# Reading a nanobody's interface with an Oleiphilus thioesterase

The surface that this nanobody covered on a thioesterase from an unclassified Oleiphilus was a largely hydrophobic stretch of strands, bordered by helices and a lysine-bearing loop. All structures and binding effects described here were computed rather than measured.

Target sequence: MSDYARFTVRGYHLDQYGHMNINAYNTFMEEARWRLFENYNAIEFFSELELALTLVNSNVDYRRPCMLGDMLEVQTKVMKIGTSSCKVQQTIFTDGGDKKIAEAEHTFVLMDKGTLKATSIEGKAREKLEQIAQVF

Starting nanobody: EVQLVESGGGLVQPGGSLTLSCAASGFTVSNYVMAWYRQAPGKKRELVAGVFGARMISYMDSVKGRFTISRDNAKNSVYLQMNSLRAEDTAVYYCAARPISNYDNDDVYWGQGTLVTVSS

Structure prediction before any mutation:
Amino acid sequence: MSDYARFTVRGYHLDQYGHMNINAYNTFMEEARWRLFENYNAIEFFSELELALTLVNSNVDYRRPCMLGDMLEVQTKVMKIGTSSCKVQQTIFTDGGDKKIAEAEHTFVLMDKGTLKATSIEGKAREKLEQIAQVF
Amino acid sequence: EVQLVESGGGLVQPGGSLTLSCAASGFTVSNYVMAWYRQAPGKKRELVAGVFGARMISYMDSVKGRFTISRDNAKNSVYLQMNSLRAEDTAVYYCAARPISNYDNDDVYWGQGTLVTVSS
């Protein structure tokens, strides 16, 4: 079964025009990333290594508005695991998955909690990210 | 121009509390790794606490449960609440900043420091 997150647009997600506000798009994408990483116990895994998986860049295209009661699916894919960064792609679809609502590419690094510097993605940390990437 | 201005240091008795403030200008604190370091006489500068990303916070072991770092994006400031102070907390405390988006850059901006003395 593909790992993706589903959300329903509620009144508190809307702006003054009755459309889903920008904060809601990003909140749904963030929640979807948390669900994926929690399913693989990644947050605890990296924390035990004294590492934090840290968002350092995000590019989002907002393609279509959403309305009260819309059912959305957020797909999250690990696209590339480089030497020092990891690219994560997210796409929000309408119910039935036929229209793209938003698309995003995020760049993550592994931050060393003891030095507050990014570190190379290698060893057990790399293997964990590769495990998550195989969901696609 | 990047500037970090610390304040709130002073003399306090053991068990007392102080709040350190770091006002930043020339950049947005939410886009940086923000940290407090300290340096006691004759010792190397050491990381005390840091805040980065949306909600990541780190503390050195000896201050966990006693110190709280926080970030106020509206005031472009970072704070260190220090409770249950001990003599070994005596040091000059420095605010430091590194851009999170330039994660492979070693540049660190430093404030001038604020002295905290814990003495009976």

Numbering runs sequentially along each chain, not by an antibody scheme. Initially, binder V33, L47, F52 and R98 surrounded target L116, while the binder's CDR2 loop reached target W34 and its CDR3 loop covered target V56 and V109. Each design changed the running best, beginning with this nanobody.

## The central strands

The first design combined F52W, R55F, M56I and I100E. Binder F52 had touched target A52, T54, M111 and L116; R55, M56 and I100 had met target W34, A52 and T54, respectively. Due to these changes, the predicted interaction was severely undermined. No reliable pose emerged, and tryptophan may have crowded the space that phenylalanine filled.

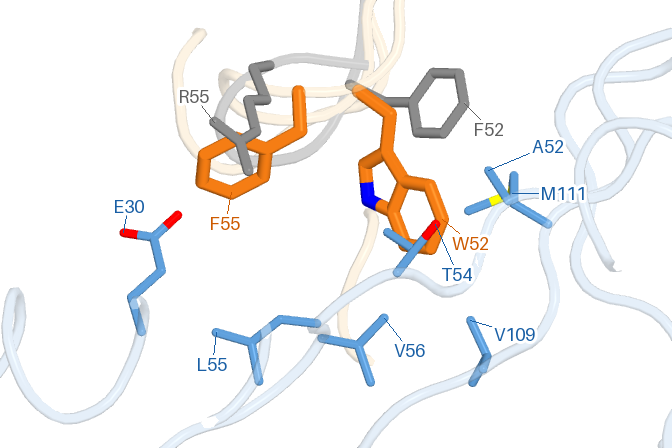
F52W and R55F overlaid on the earlier pose near target E30, A52 and M111, with old side chains gray, new ones orange and target residues blue. Each close-up shows one of several predicted models, with close polar atoms joined by dashes; the text goes by what most predictions agree on, which may be fewer bonds.

Next came N31G, A54P, I100L and Y103W. Binder N31 and A54 had lacked steady contacts, I100 had touched target T54, and Y103 had covered target V56, V109 and A118. Should these changes be made, the prediction ran, recognition would improve greatly, and this became the running best.

W103 additionally reached target S84 and S85, while L100 grazed target T54, L55 and V56, and P54 brushed target E30. Binder Y37 gained a hydrogen bond to the backbone of target K113 and met target L116, which binder V33 and L47 left. Tryptophan's broader ring plausibly helped, though its contribution was not isolated.

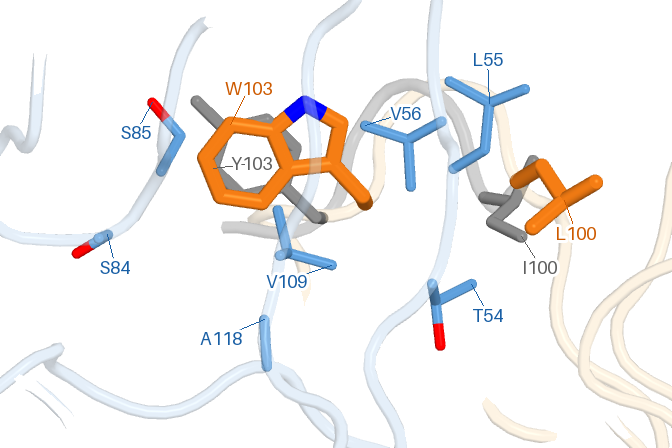
Y103W and I100L beside target T54, V56, S84, S85 and V109.

S58N, L100S, W103V and D106E altered binder S58's hydrogen bond partner role at target K113, the strand contacts of L100 and W103, and D106's contact with target K117. With these introduced, predicted affinity fell sharply. The binder could not be placed reliably, perhaps because smaller side chains left the strands uncovered.

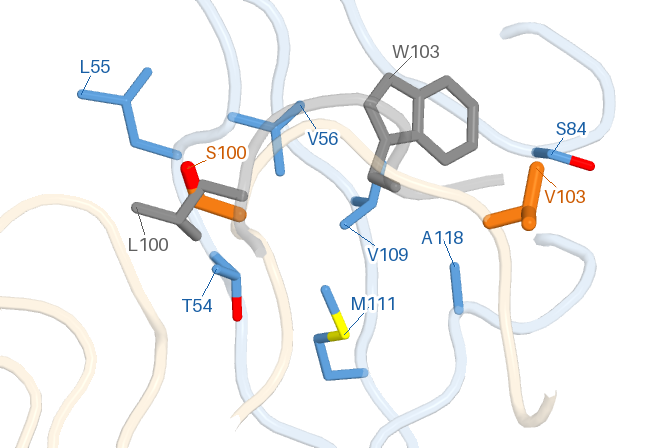
W103V and L100S overlaid on the earlier pose near target V56 and V109.

## The helical edge and target L116

M56Y, K98's surroundings aside, replaced a methionine lying against target I43 and A52. It came with R98K, P99D and S101A, of which only R98 had steady contacts, touching target M111 and L116 and hydrogen-bonding to the latter's backbone. Grafting these onto the running best improved its modelled grip, and all were carried forward.

Y56 kept methionine's partners and added target W34. K98 retained the packing without the hydrogen bond, while binder V33 regained target L116 and F52 lost target M111. An aromatic ring spanning helix and strand was a plausible, unproven source of the gain.

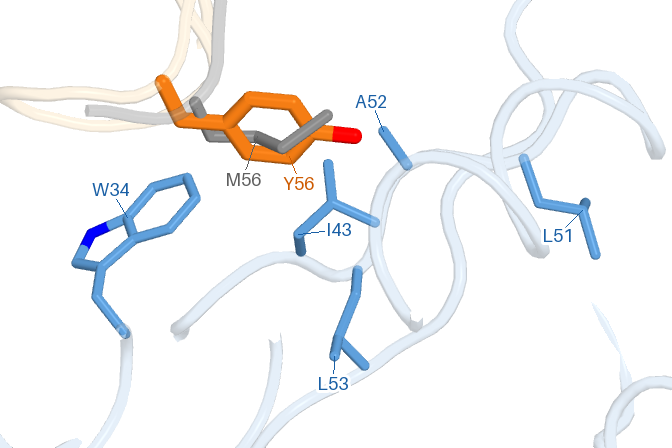
M56Y beside target W34, I43 and A52.

F52E, Y56I, A96M and K98E followed. Binder F52, K98 and, faintly, A96 had touched target L116, while Y56 had lain against the helices. Due to this set, the computed interaction was badly undermined. No dependable pose remained, possibly because glutamates are costly to bury against hydrophobic surface.

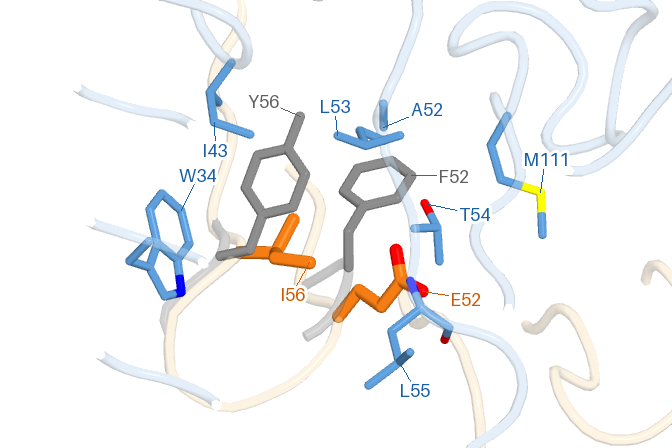
Y56I and F52E overlaid on the earlier pose near target W34, I43 and A52.

F52T, A97L, K98L and D106G replaced binder residues around target L116 and K117, where A97 had made only light contact. Were these made, recognition was expected to deteriorate greatly. The pose became uncertain; threonine may have covered target A52 and L116 less well than phenylalanine.

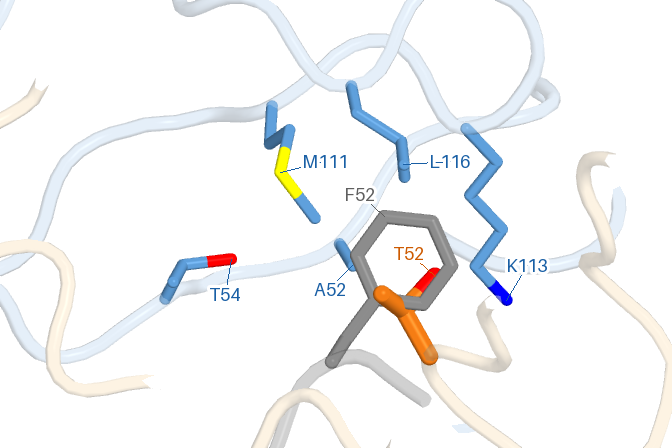
F52T beside target A52, M111 and L116.

Another design joined R55T, A96L, A97R and D106L. Binder R55 had rested on target E30 and W34 and formed a salt bridge with E31; the alanines had grazed target L116, and D106 had met target K117. With these introduced, predicted affinity fell steeply, leaving no trustworthy pose. Lost charge pairing or crowding at the base of CDR3 could have been responsible.

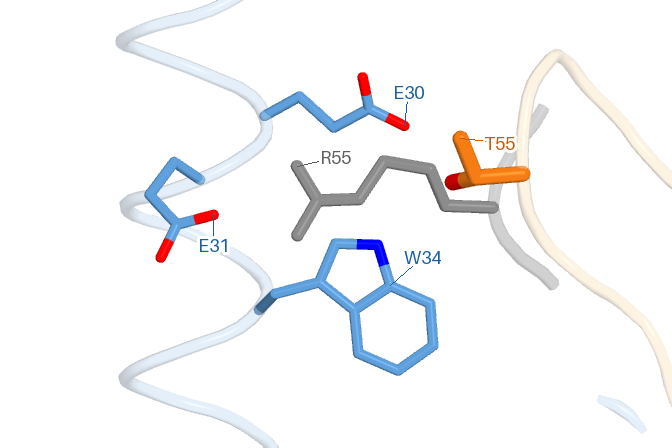
R55T overlaid on the earlier pose near target E30, E31 and W34.

## The surface beneath CDR3

K98P, N102D, W103Y and D106G all lay in CDR3. K98 had touched target M111 and L116, W103 the patch around target V109, and D106 target K117; N102 had no steady partner. Grafting these on loosened the predicted grip. P98 kept lysine's partners, but Y103 lost target S84, S85 and A118, G106 only skimmed target K117, and binder Y56 left target W34. Reduced coverage probably contributed.

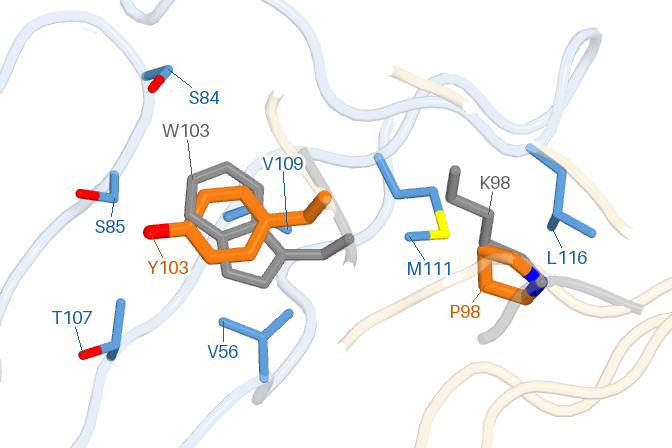
W103Y and K98P beside target V56, V109, M111 and L116.

R55G, Y56I, W103I and D106Y changed the binder's contacts with the helices, the target V109 patch and target K117 together. Due to these changes, the modelled interaction was greatly weakened. No pose was convincing, perhaps because a salt bridge and broad aromatic surfaces were removed at once.

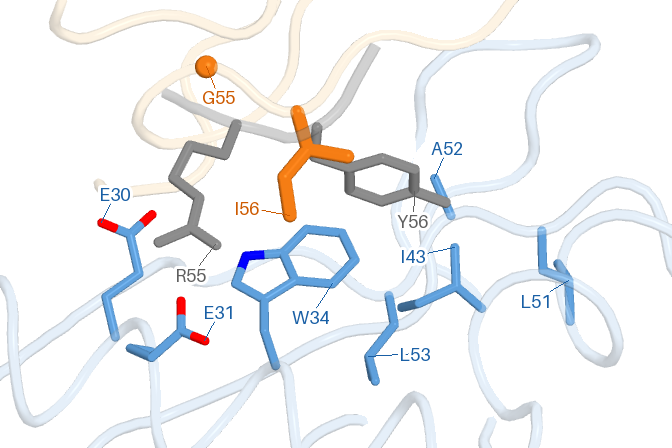
Y56I and R55G overlaid on the earlier pose near target E31, W34 and I43.

## The surface beneath CDR2

P54Q, Y56E, S58T and D106T replaced residues that had met target E30 (lightly), the W34 patch, K113 and K117, respectively. Should these be made, recognition was predicted to deteriorate sharply. Q54 brushed target E30, R33 and L55, and T106 kept target K117. E56 only grazed target W34 and I43, while T58 touched target K113 without a hydrogen bond; both losses probably mattered.

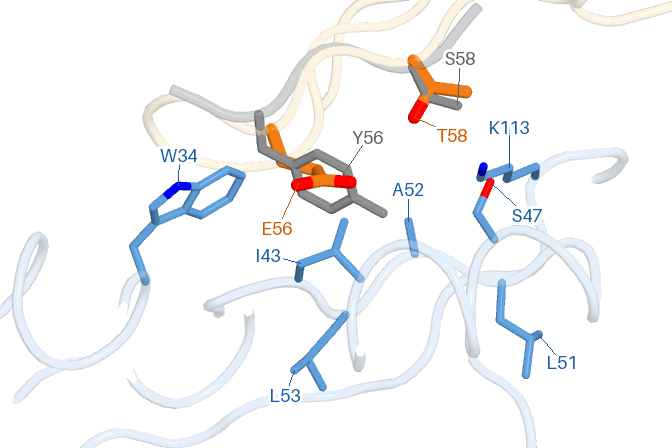
Y56E and S58T beside target W34, I43 and K113.

In G31N, Y56D, N105S and D106G, only Y56 and D106 had held steady contacts, around target W34 and at K117. With these introduced, computed affinity fell. D56 merely skimmed target I43, A52 and L53, and G106 target K117. Added packing by binder F52 and S58 apparently could not compensate.

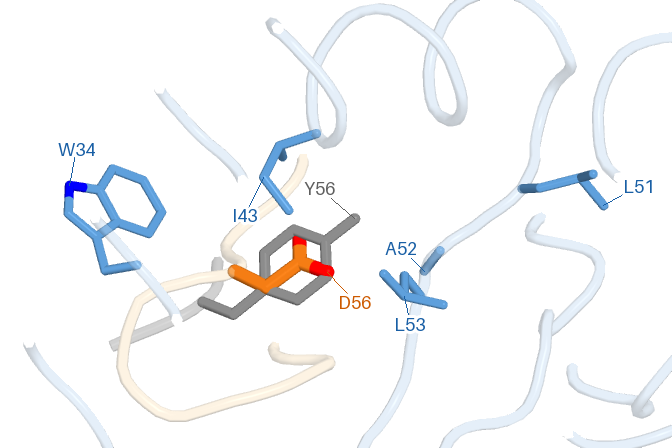
Y56D beside target W34, I43, A52 and L53.

P54D, Y56K, S58D and D106S revisited the positions facing target E30, W34, K113 and K117. Grafting them on greatly loosened the expected grip, and no clear pose emerged. D54 may have repelled target E30, and lysine offered no ring for the hydrophobic patch.

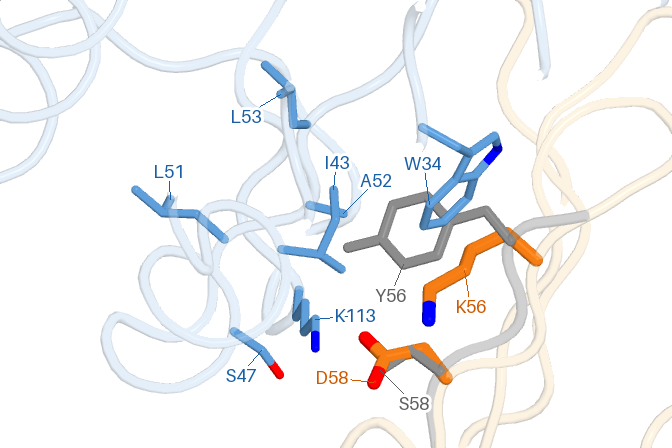
Y56K and S58D overlaid on the earlier pose near target W34, I43 and K113.

V33W, R55K, Y56F and K98L came next. Binder V33 and K98 had flanked target L116, while R55 and Y56 had shared target W34. Due to this combination, the predicted interaction was severely undermined. Placement was unreliable, possibly because tryptophan was too bulky for valine's site.

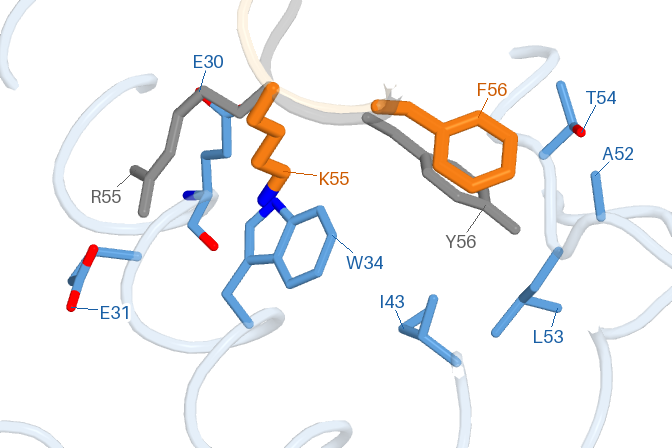
Y56F and R55K overlaid on the earlier pose near target E31, W34 and I43.

F52T, P54G, Y56F and L100N altered the rings touching target A52, along with light contacts at target E30 and the strands. Were these made, modelled recognition would deteriorate greatly. Without a dependable pose, loss of the F52 ring was only a suspect, and Y56F could not be judged separately.

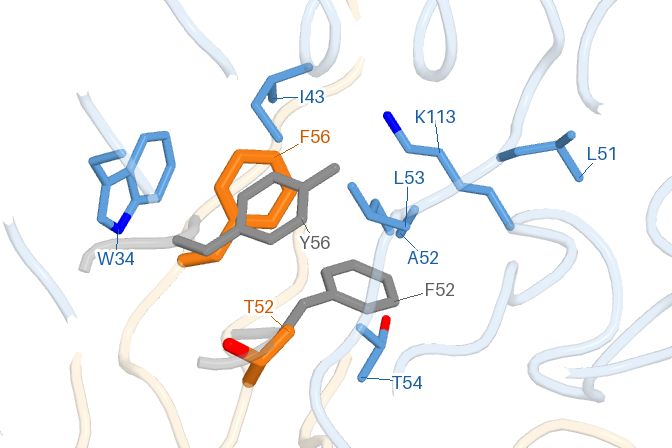
Y56F and F52T overlaid on the earlier pose near target W34, I43 and A52.

## Across helices and strands

Y56M, K98R, D99P and W103Y restored starting residues. Y56, K98 and W103 had sat around target W34, L116 and V109, respectively; D99 had no steady partner. With these introduced, predicted affinity fell. R98 regained its backbone hydrogen bond, but M56 held only target I43, and Y103 only target V56 and V109, suggesting that aromatic coverage outweighed that bond.

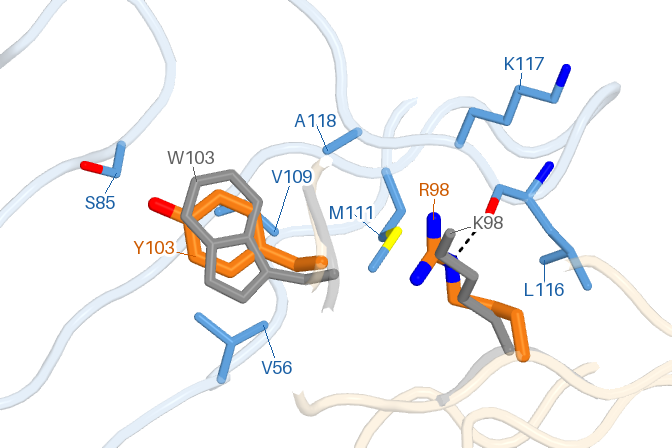
W103Y and K98R beside target V56, V109 and L116.

Among Y32F, Y56D, N102D and D107K, only Y56 had steady partners: target W34, I43 and A52. Grafting these on loosened the computed grip. D56 just brushed target W34, A52 and L53, and binder V33 lost target L116. A short, charged side chain seemed ill suited to this patch.

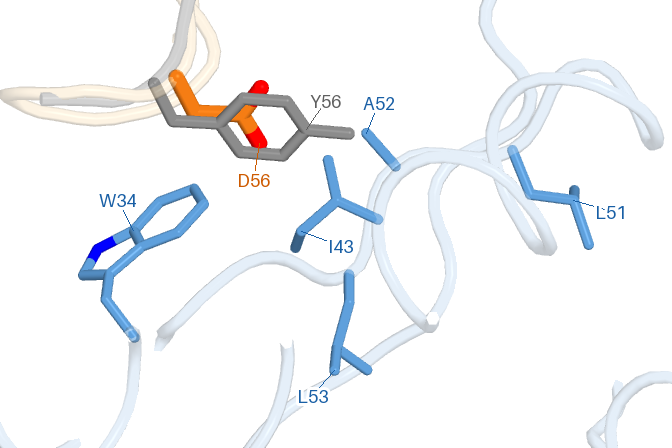
Y56D beside target W34, A52 and L53.

V33L, F52L, K98R and D106K changed residues that had enclosed target L116 and touched K117. Due to these, the predicted interaction was badly undermined, with no reliable pose. Reshaped packing, or repulsion between the new lysine and target K117, may have contributed.

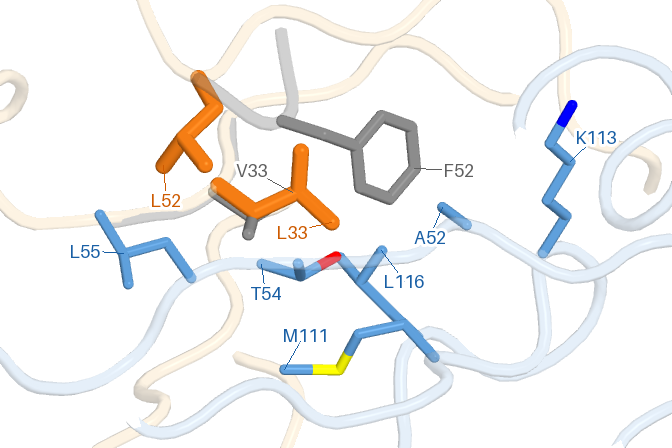
F52L and V33L overlaid on the earlier pose near target A52, M111 and L116.

Y56M, K98R, A101S and W103Y reverted the residues at target W34, L116 and V109, plus binder A101, which had lacked steady contacts. Should these be made, recognition was expected to deteriorate sharply. No credible pose remained. Reduced aromatic coverage was a likely factor, but contacts did not explain why this fared worse than the similar set containing D99P.

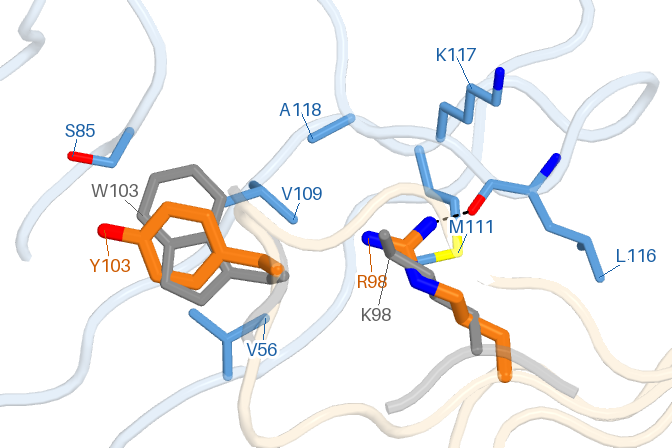
W103Y and K98R beside target V109, M111 and A118.

## What the target surface favored

The best design overall carried N31G, A54P, M56Y, R98K, P99D, I100L, S101A and Y103W. It had a confidently modelled interface and was predicted to bind far better than the start.

Its sequence: EVQLVESGGGLVQPGGSLTLSCAASGFTVSGYVMAWYRQAPGKKRELVAGVFGPRYISYMDSVKGRFTISRDNAKNSVYLQMNSLRAEDTAVYYCAAKDLANWDNDDVYWGQGTLVTVSS

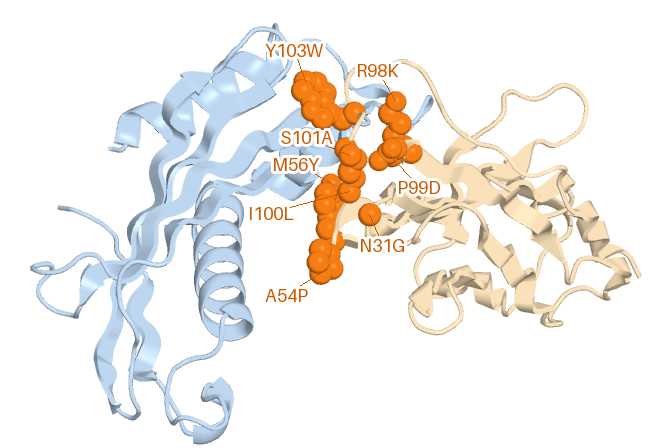
The whole complex, with the target pale blue, the binder pale orange and changed side chains as orange spheres.

The predictions favored broad aromatics on the binder: Y56 against target W34, I43 and A52, and W103 across target V56, S84, S85, V109 and A118. Between them, binder V33, F52, K98 and V108 enclosed target L116. Binder R55 supplied a positive charge for target E31, Y37 and S58 hydrogen-bonded to target K113, and D106 lay against target K117.

Because changes always came in groups, individual preferences remained inferences. The predictions disfavored designs with a charge at binder position 56, a smaller residue at 103, extra bulk at 33, 96 or 97, or replacements for F52, R55, S58 or D106.